Client: The target is an NTF2 fold domain-containing protein from Pedobacter, and the binder is a nanobody.

Target sequence: MKKTALLSIMSITMLLLTSCQHSTEQKEWDVSQGYVPDSTTAVQIAQILFVRVYGEKVLEKKPFVATLKNGNVWVVEGTLKEQKGGVPHLEMQKSDGKIIYLIHGK

Starting nanobody: QVQLVESGGGLVQAGGSLRLSCAASGSTLTYILMGWYRQAPGKERELVAAITSAGSTYYADSVKGRFTISRDNAKNTVYLQMNSLKPEDTAVYYCNFEGYDGGVVIGDAEDYWGKGTPVTVSS

Backbone model:
């Protein structure tokens, strides 16, 4: 009788014992600097919202620039150009991303 | 009810200087944009300068290097320092504020205009 079947069972058992839950490492979100930790993140969020609310035409007001008010509120604005119509303006809490207001000049 | 009050216009000789001021009175709103327009007789109103609440500025090419816009957010006041004035700067100058009442999360700003202050630059 062949020993081949016993070796196959042992190989399968060895494969089943190898836990490869190596897995996608879960990336832990570091929120010590708030949900919106830096100006790059603030601009990216603001651009998504500007386009959602005003459409892609708002991209004519790029670059969008973030400044931090009182250490706790991102102010993101478009760039004034020679044409009229103002710029988009967003204020957002650094800590939790709460939108304080989103408005566009006329 | 918001009212914009302009001051500082008048008659000046070419090469001279004027400083325009415009303050919002009434209820306090958040103003995201403050600016100056001008309209000469027979011409369309043109944007001269603007400044955002974050301090970003725009100047028309005809005034760059001669005019400086600034604002005082605590006083809801915008200023236009006009130096090296020329006869072609003669116009009625209007301040324009764009803002919101703080209760709107998403929307368009409200427009507010001054009545205008005349500026005459004699040669």
């Amino acid at each position: 009788m062949k020993k081949t079947a016993l070796l196959s069972i042992m190989s399968i058992t060895m494969l089943l014992l190898t836990s490869c839950q190596h897995s996608t490492e879960q990336k832990e979100w570091d929120v010590s600097q708030g949900y919106v930790p830096d100006s790059t993140t603030a601009v990216q969020i603001a651009q998504i919202l500007f386009v959602r609310v005003y459409g892609e035409k708002v991209l004519e007001k790029k670059p969008f620039v973030a400044t931090l008010k009182n250490g706790n509120v991102w102010v993101v604005e478009g760039t004034l150009k020679e044409q009229k119509g103002g710029v988009p303006h967003l204020e957002m809490q650094k800590s939790d991303g709460k939108i304080i207001y989103l408005i566009h000049g006329k | 009810q918001v009212q914009l009050v302009e001051s500082g216009g008048g008659l000046v000789q070419a090469g001279g200087s004027l400083r325009l001021s415009c303050a919002a009175s009434g209820s306090t709103l958040t103003y995201i944009l403050m600016g100056w327009y001008r309209q000469a007789p027979g011409k369309e109103r043109e944007l001269v300068a603007a400044i955002t609440s974050a301090g970003s500025t725009y100047y028309a090419d005809s005034v760059k290097g001669r005019f400086t816009i600034s604002r005082d957010n605590a006083k809801n006041t915008v200023y236009l320092q006009m130096n090296s004035l020329k006869p072609e700067d003669t116009a009625v100058y209007y301040c324009n504020f764009e803002g919101y009442d703080g209760g709107v999360v998403i929307g368009d700003a409200e427009d507010y205009w001054g009545k205008g202050t005349p500026v005459t630059v004699s040669s």

Where do they meet?

Consultant: Mainly on the target's strands and adjoining loops. The nanobody's CDR3 pairs with the backbone of target Leu102 and His104, CDR2 covers target Glu77 and Leu80, and CDR1 reaches target His89. Numbering is sequential along each chain, not by an antibody scheme. All structures and binding effects here are computed predictions, not laboratory measurements.

Client: Taking that as the parent sequence, what do V105P and G107R do?

Consultant: They are predicted to impair binding. Both original CDR3 residues hydrogen-bond to the target's backbone, Val105 at Leu102 and Gly107 at Leu102 and His104, whereas the variant has no reliable placement. Proline lacks an amide hydrogen and arginine needs room, so either could disrupt the pairing.

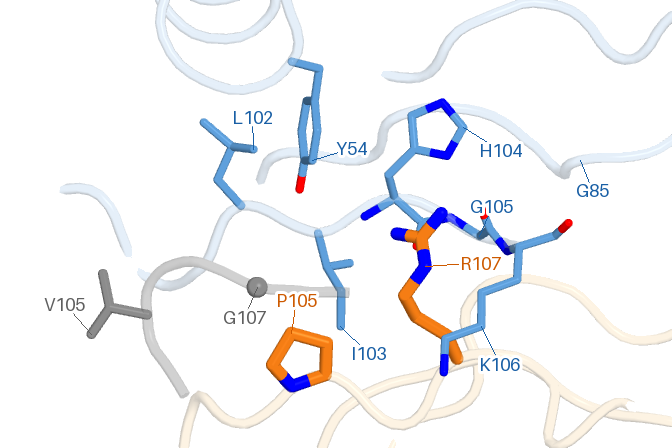
G107R and V105P on the parent's pose near target Tyr54, Leu102 and His104, with old side chains gray, new ones orange and target residues blue. Each close-up shows one of several predicted models, with close polar atoms joined by dashes; some don't hold up in repeat predictions, and the text doesn't count them.

Client: What about A54S with V105P?

Consultant: Predicted affinity falls. Binder Ala54 in CDR2 only grazes target Thr67 and Glu77, and the variant cannot be positioned with confidence. Proline at binder position 105 is common to both losses, which makes it a suspect, although it never appears alone.

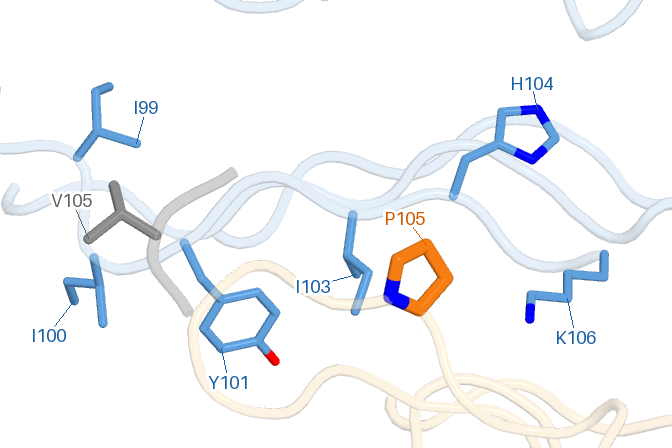
V105P on the parent's pose, near target Tyr101 and Ile103.

Client: And T52H with Y100M?

Consultant: That is a predicted loss. Binder Thr52 hydrogen-bonds to target Glu77 and rests against Leu80, while binder Tyr100 lies on target Tyr101 and Ile103. The new contacts are uncertain. Histidine's ring may fit poorly, but methionine could also be responsible.

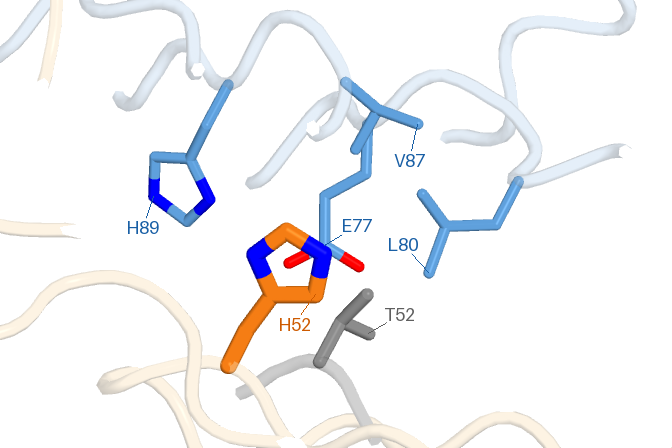
T52H among target Glu77, Leu80, Val87 and His89.

Client: How do Y100V and D108E fare?

Consultant: They give a predicted gain, and both enter the parent sequence. In CDR3, the smaller Val100 keeps target Ile103 but gives up Tyr101, and Glu108, like the aspartate, only skims the target. Binder Glu98 also loses its contacts with target Gly105 and Lys106. These changes do not explain the gain.

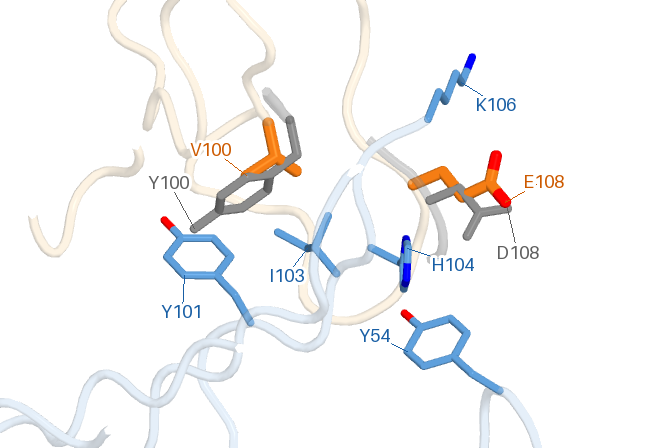
Y100V and D108E near target Tyr101, Ile103 and Lys106.

Client: What happens with T52I and S56Y?

Consultant: Predicted affinity falls. Of these CDR2 residues, Thr52 hydrogen-bonds to target Glu77 and Ser56 hardly reaches target Leu80. No dependable arrangement emerges for the variant. Isoleucine's shape or the added bulk of tyrosine might account for that.

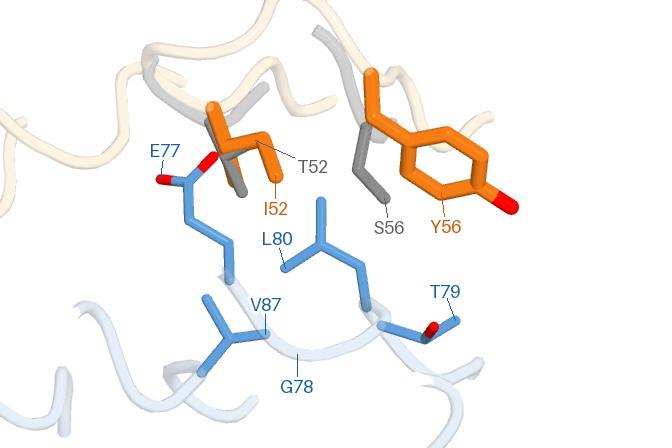
T52I and S56Y beside target Glu77, Leu80 and Val87.

Client: And A50G with I51M?

Consultant: Predicted binding is essentially unchanged, so the parent sequence stays. Both CDR2 positions merely brush target Leu80, before and after. Binder Thr30 picks up contact with target Tyr101, and binder Ser53 a hydrogen bond to target His89, without evident benefit.

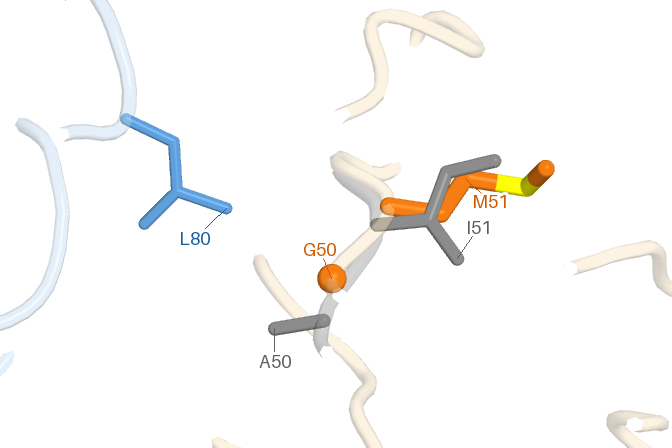
A50G and I51M near target Leu80.

Client: What of E98N and V105T?

Consultant: The prediction is about level, and neither is kept. Binder Glu98 has a salt bridge to target Lys84 in this parent, which neutral asparagine loses. Binder Thr105 retains valine's backbone bond to target Leu102, suggesting that this position works mainly through its main chain.

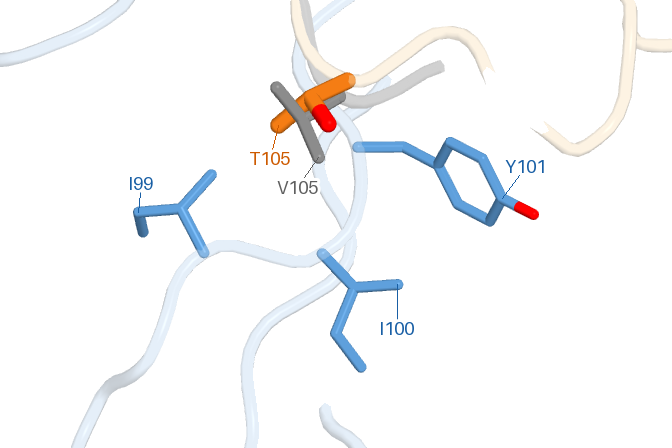
V105T beside target Ile99, Ile100 and Tyr101.

Client: How about A50I with Y58Q?

Consultant: This variant is predicted to impair binding. Binder Ile50 now presses against target Leu80, but binder Gln58 keeps only Leu80, losing tyrosine's packing against target Lys81 and Glu82 and its hydrogen bond to the latter's backbone. Reduced coverage of that loop plausibly outweighs the added contact.

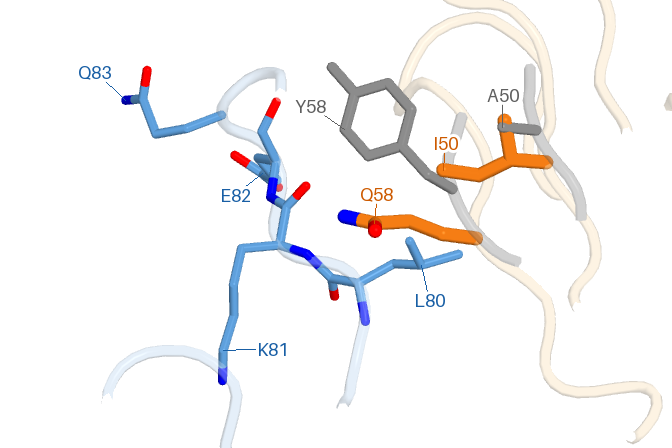
Y58Q and A50I along target Leu80, Lys81 and Glu82.

Client: And I51P with G102S?

Consultant: The pair brings a predicted loss. Binder Ile51 scarcely meets the target, while Gly102 in CDR3 bonds through its backbone to target Tyr101. The variant's placement is unresolved. Proline may distort the strand leading into CDR2, though its effect cannot be separated from serine's.

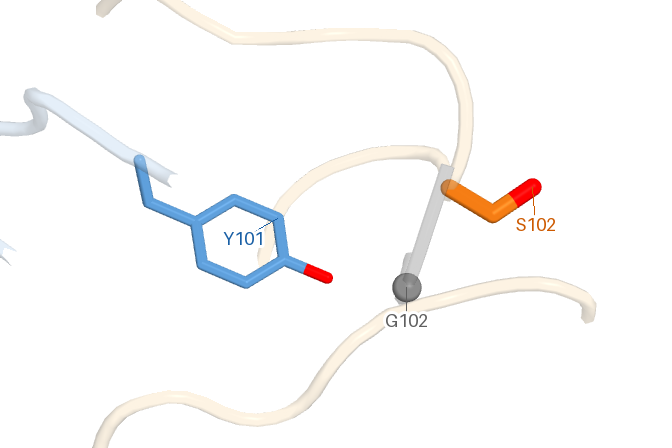
G102S next to target Tyr101.

Client: What do T52L and G102T do?

Consultant: Predicted affinity rises, and this becomes the parent sequence. Binder Leu52 gives up threonine's hydrogen bond to target Glu77 but packs against Glu77, Leu80 and now Val87. Binder Thr102 keeps the backbone bond to target Tyr101. Elsewhere, binder Ser53 gains a backbone bond to target Glu77, and binder Glu98 recovers target Gly105 and Lys106. Leucine may suit this partly hydrophobic patch, though the earlier isoleucine variant suggests that shape or the accompanying substitution matters too.

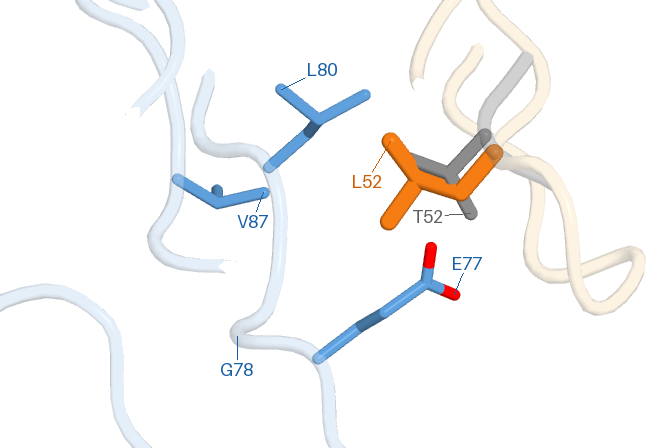
T52L among target Glu77, Leu80 and Val87.

Client: What comes of I32Y with G107M?

Consultant: A large predicted loss. Binder Ile32 in CDR1 sits against target His89 and Ile103, while binder Gly107 bonds through its backbone to target Tyr54, Leu102 and His104. The variant settles into no clear position. Both replacements are bigger, so either could crowd a close-fitting part of the interface.

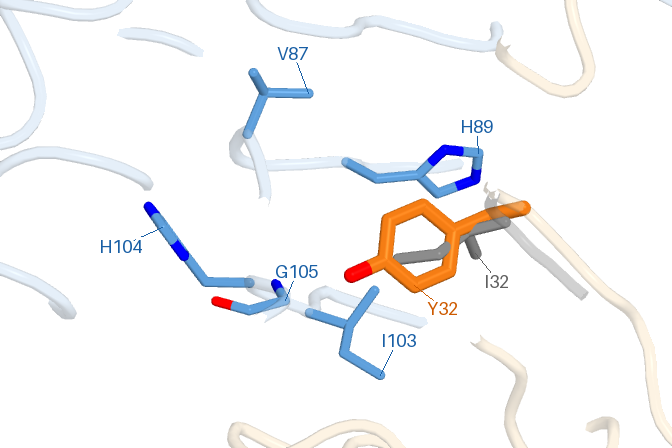
I32Y near target Val87, His89 and Ile103.

Client: Then L52V with D101N?

Consultant: Predicted affinity falls. Binder Val52 meets the same target residues as leucine, and binder position 101 has no lasting contact either way. Binder Asp111 loses its packing against target Lys106, while other contacts appear, including binder Ala54 against target Glu77. The shorter valine may fill the patch less well, but the contacts do not settle it.

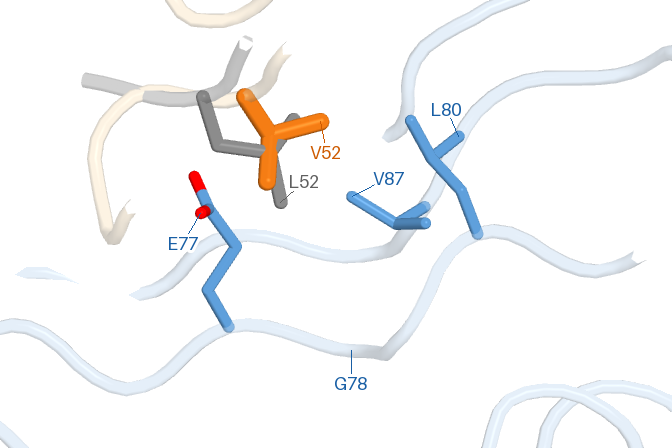
L52V among target Glu77, Leu80 and Val87.

Client: How do Y58I and T102P fare?

Consultant: They are predicted to improve binding, and both join the parent sequence. Binder Ile58 covers target Leu80, Lys81 and Glu82, as tyrosine does and the earlier glutamine does not. Binder Pro102 loses the backbone bond to target Tyr101, so that bond seems dispensable. Isoleucine may fit the target loop more neatly, or proline may stiffen CDR3 usefully, but no new contact explains the gain.

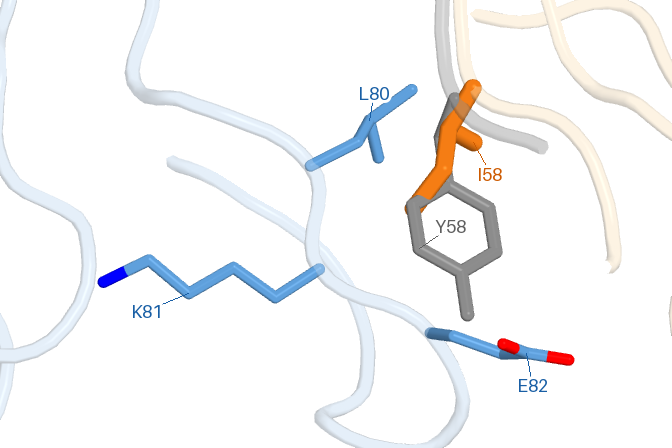
Y58I along target Leu80, Lys81 and Glu82.

Client: And I32S with G107V?

Consultant: Predicted affinity falls sharply. In the parent, binder Ile32 rests on target His89 and binder Gly107 pairs with the target strand, while the variant's contacts are uncertain. Serine offers less nonpolar surface, and branched valine could push the paired backbones apart. Arginine, methionine and valine at binder position 107 all accompany losses, suggesting little room for a side chain, though each comes with another suspect substitution.

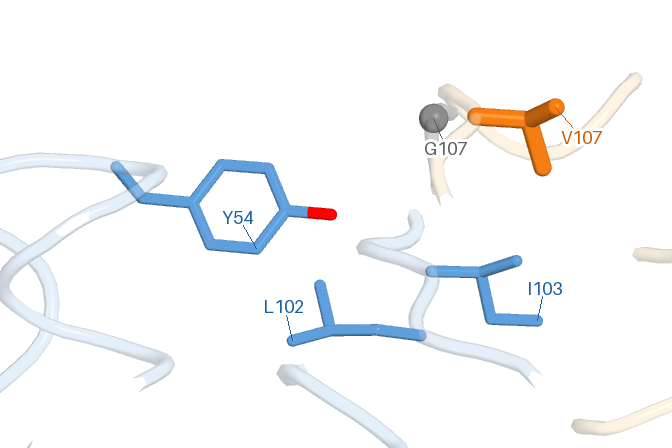
G107V near target Tyr54, Leu102 and Ile103.

Client: What about I32N with I58Y?

Consultant: The predicted loss is large. Binder Asn32 still touches target His89 and also reaches Ile103, and binder Tyr58 covers the same loop as isoleucine. Binder Glu98 lets go of target Gly105 and Lys106, while binder Glu110 gains a salt bridge to that lysine. Since earlier parents tolerate Tyr58, a polar amide in place of hydrophobic Ile32 is the likelier main cause, though the reversion may contribute.

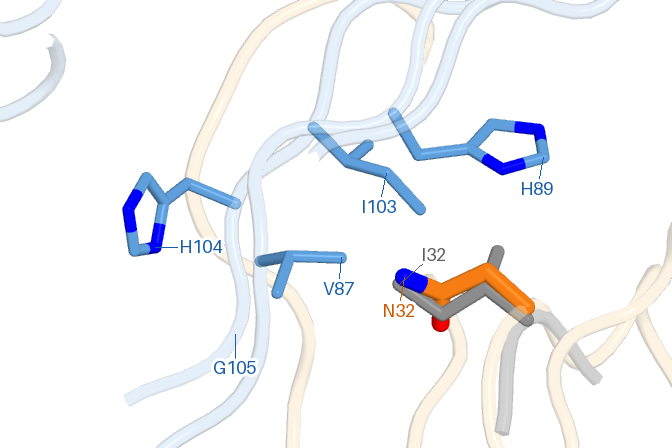
I32N near target Val87, His89 and Ile103.

Client: What do S53V and D111G do?

Consultant: Predicted affinity rises, and the variant becomes the parent sequence. Binder Val53 lacks serine's hydroxyl but bonds to target Glu77 through its backbone and adds packing against target His89. Gly111 in CDR3 largely gives up aspartate's contact with target Lys106, and binder Glu98 leaves target Gly105. Meanwhile, binder Thr30 gains packing and a hydrogen bond with target Tyr101, and binder Ile32 regains target Ile103. A closer fit of CDR1 and CDR2 may explain the gain, though neither substitution is isolated.

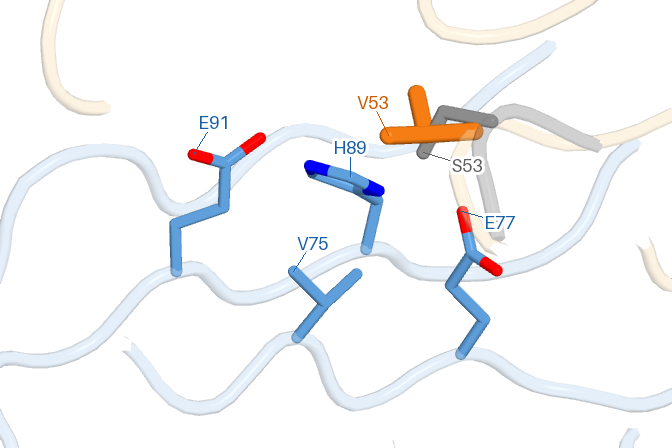
S53V among target Val75, Glu77, His89 and Glu91.

Client: And Y59K with E98D?

Consultant: Together they are predicted to impair binding. Binder Tyr59 only grazes target Glu82, and lysine makes no lasting contact. Binder Asp98 keeps glutamate's packing and hydrogen bond with target Lys106 and adds Gly105. The contacts offer no clear reason for the loss.

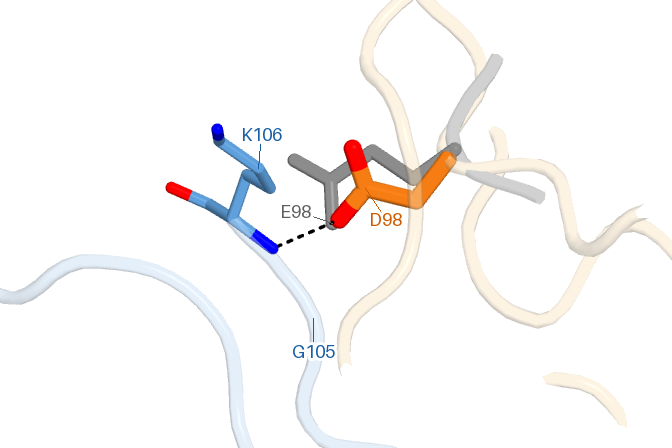
E98D beside target Gly105 and Lys106.

Client: How about L33D with I58V?

Consultant: That brings a large predicted loss. Binder Leu33 in CDR1 and Ile58 in CDR2 both lie against target Leu80, and the variant has no trustworthy placement. Burying a charged aspartate against leucine is probably costly, and the shorter valine may cover less of the loop.

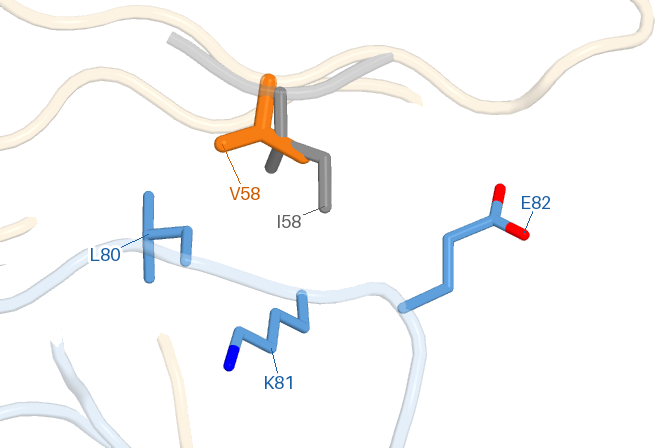
I58V on the parent's pose, along target Leu80, Lys81 and Glu82.

Client: Which design is best overall?

Consultant: The parent sequence that takes in S53V and D111G. Relative to the start it carries T52L, S53V, Y58I, Y100V, G102P, D108E and D111G, with a large predicted gain and a confidently modelled interface.

Final nanobody: QVQLVESGGGLVQAGGSLRLSCAASGSTLTYILMGWYRQAPGKERELVAAILVAGSTIYADSVKGRFTISRDNAKNTVYLQMNSLKPEDTAVYYCNFEGVDPGVVIGEAEGYWGKGTPVTVSS

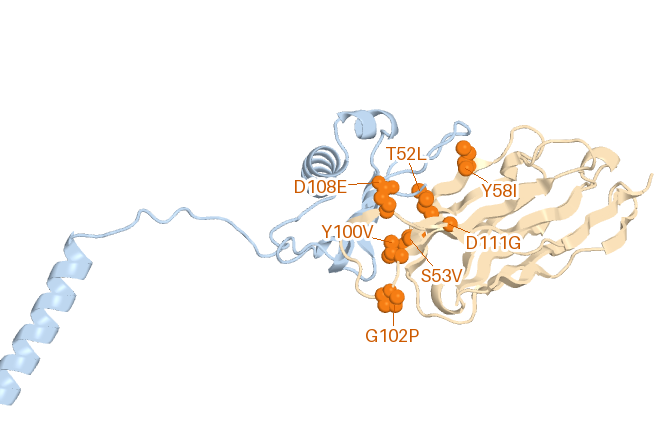
The whole final complex, with the target pale blue, the binder pale orange and side chains that differ from the start as orange spheres.

Client: So what does this target want from a binder?

Consultant: The predictions favor a CDR3 whose backbone, at binder positions 105, 107 and 109, pairs with target Leu102 and His104, with glycine kept at 107. Around that they favor aliphatic binder side chains: Ile32 and Val53 against target His89, Val100 against target Ile103, and Leu33, Leu52 and Ile58 around target Leu80. Hydrogen bonds complete the interface, from binder Thr30 to target Tyr101, from the CDR2 backbone to target Glu77, and from binder Glu98 to the backbone of target Lys106.

Because the substitutions come in pairs, what to avoid is inferred. In the binder, the predictions argue against proline at 51 or 105, a larger residue at 107, a polar or bulky aromatic one at 32, a negative charge at 33, and a side chain at 58 that covers less of the target loop.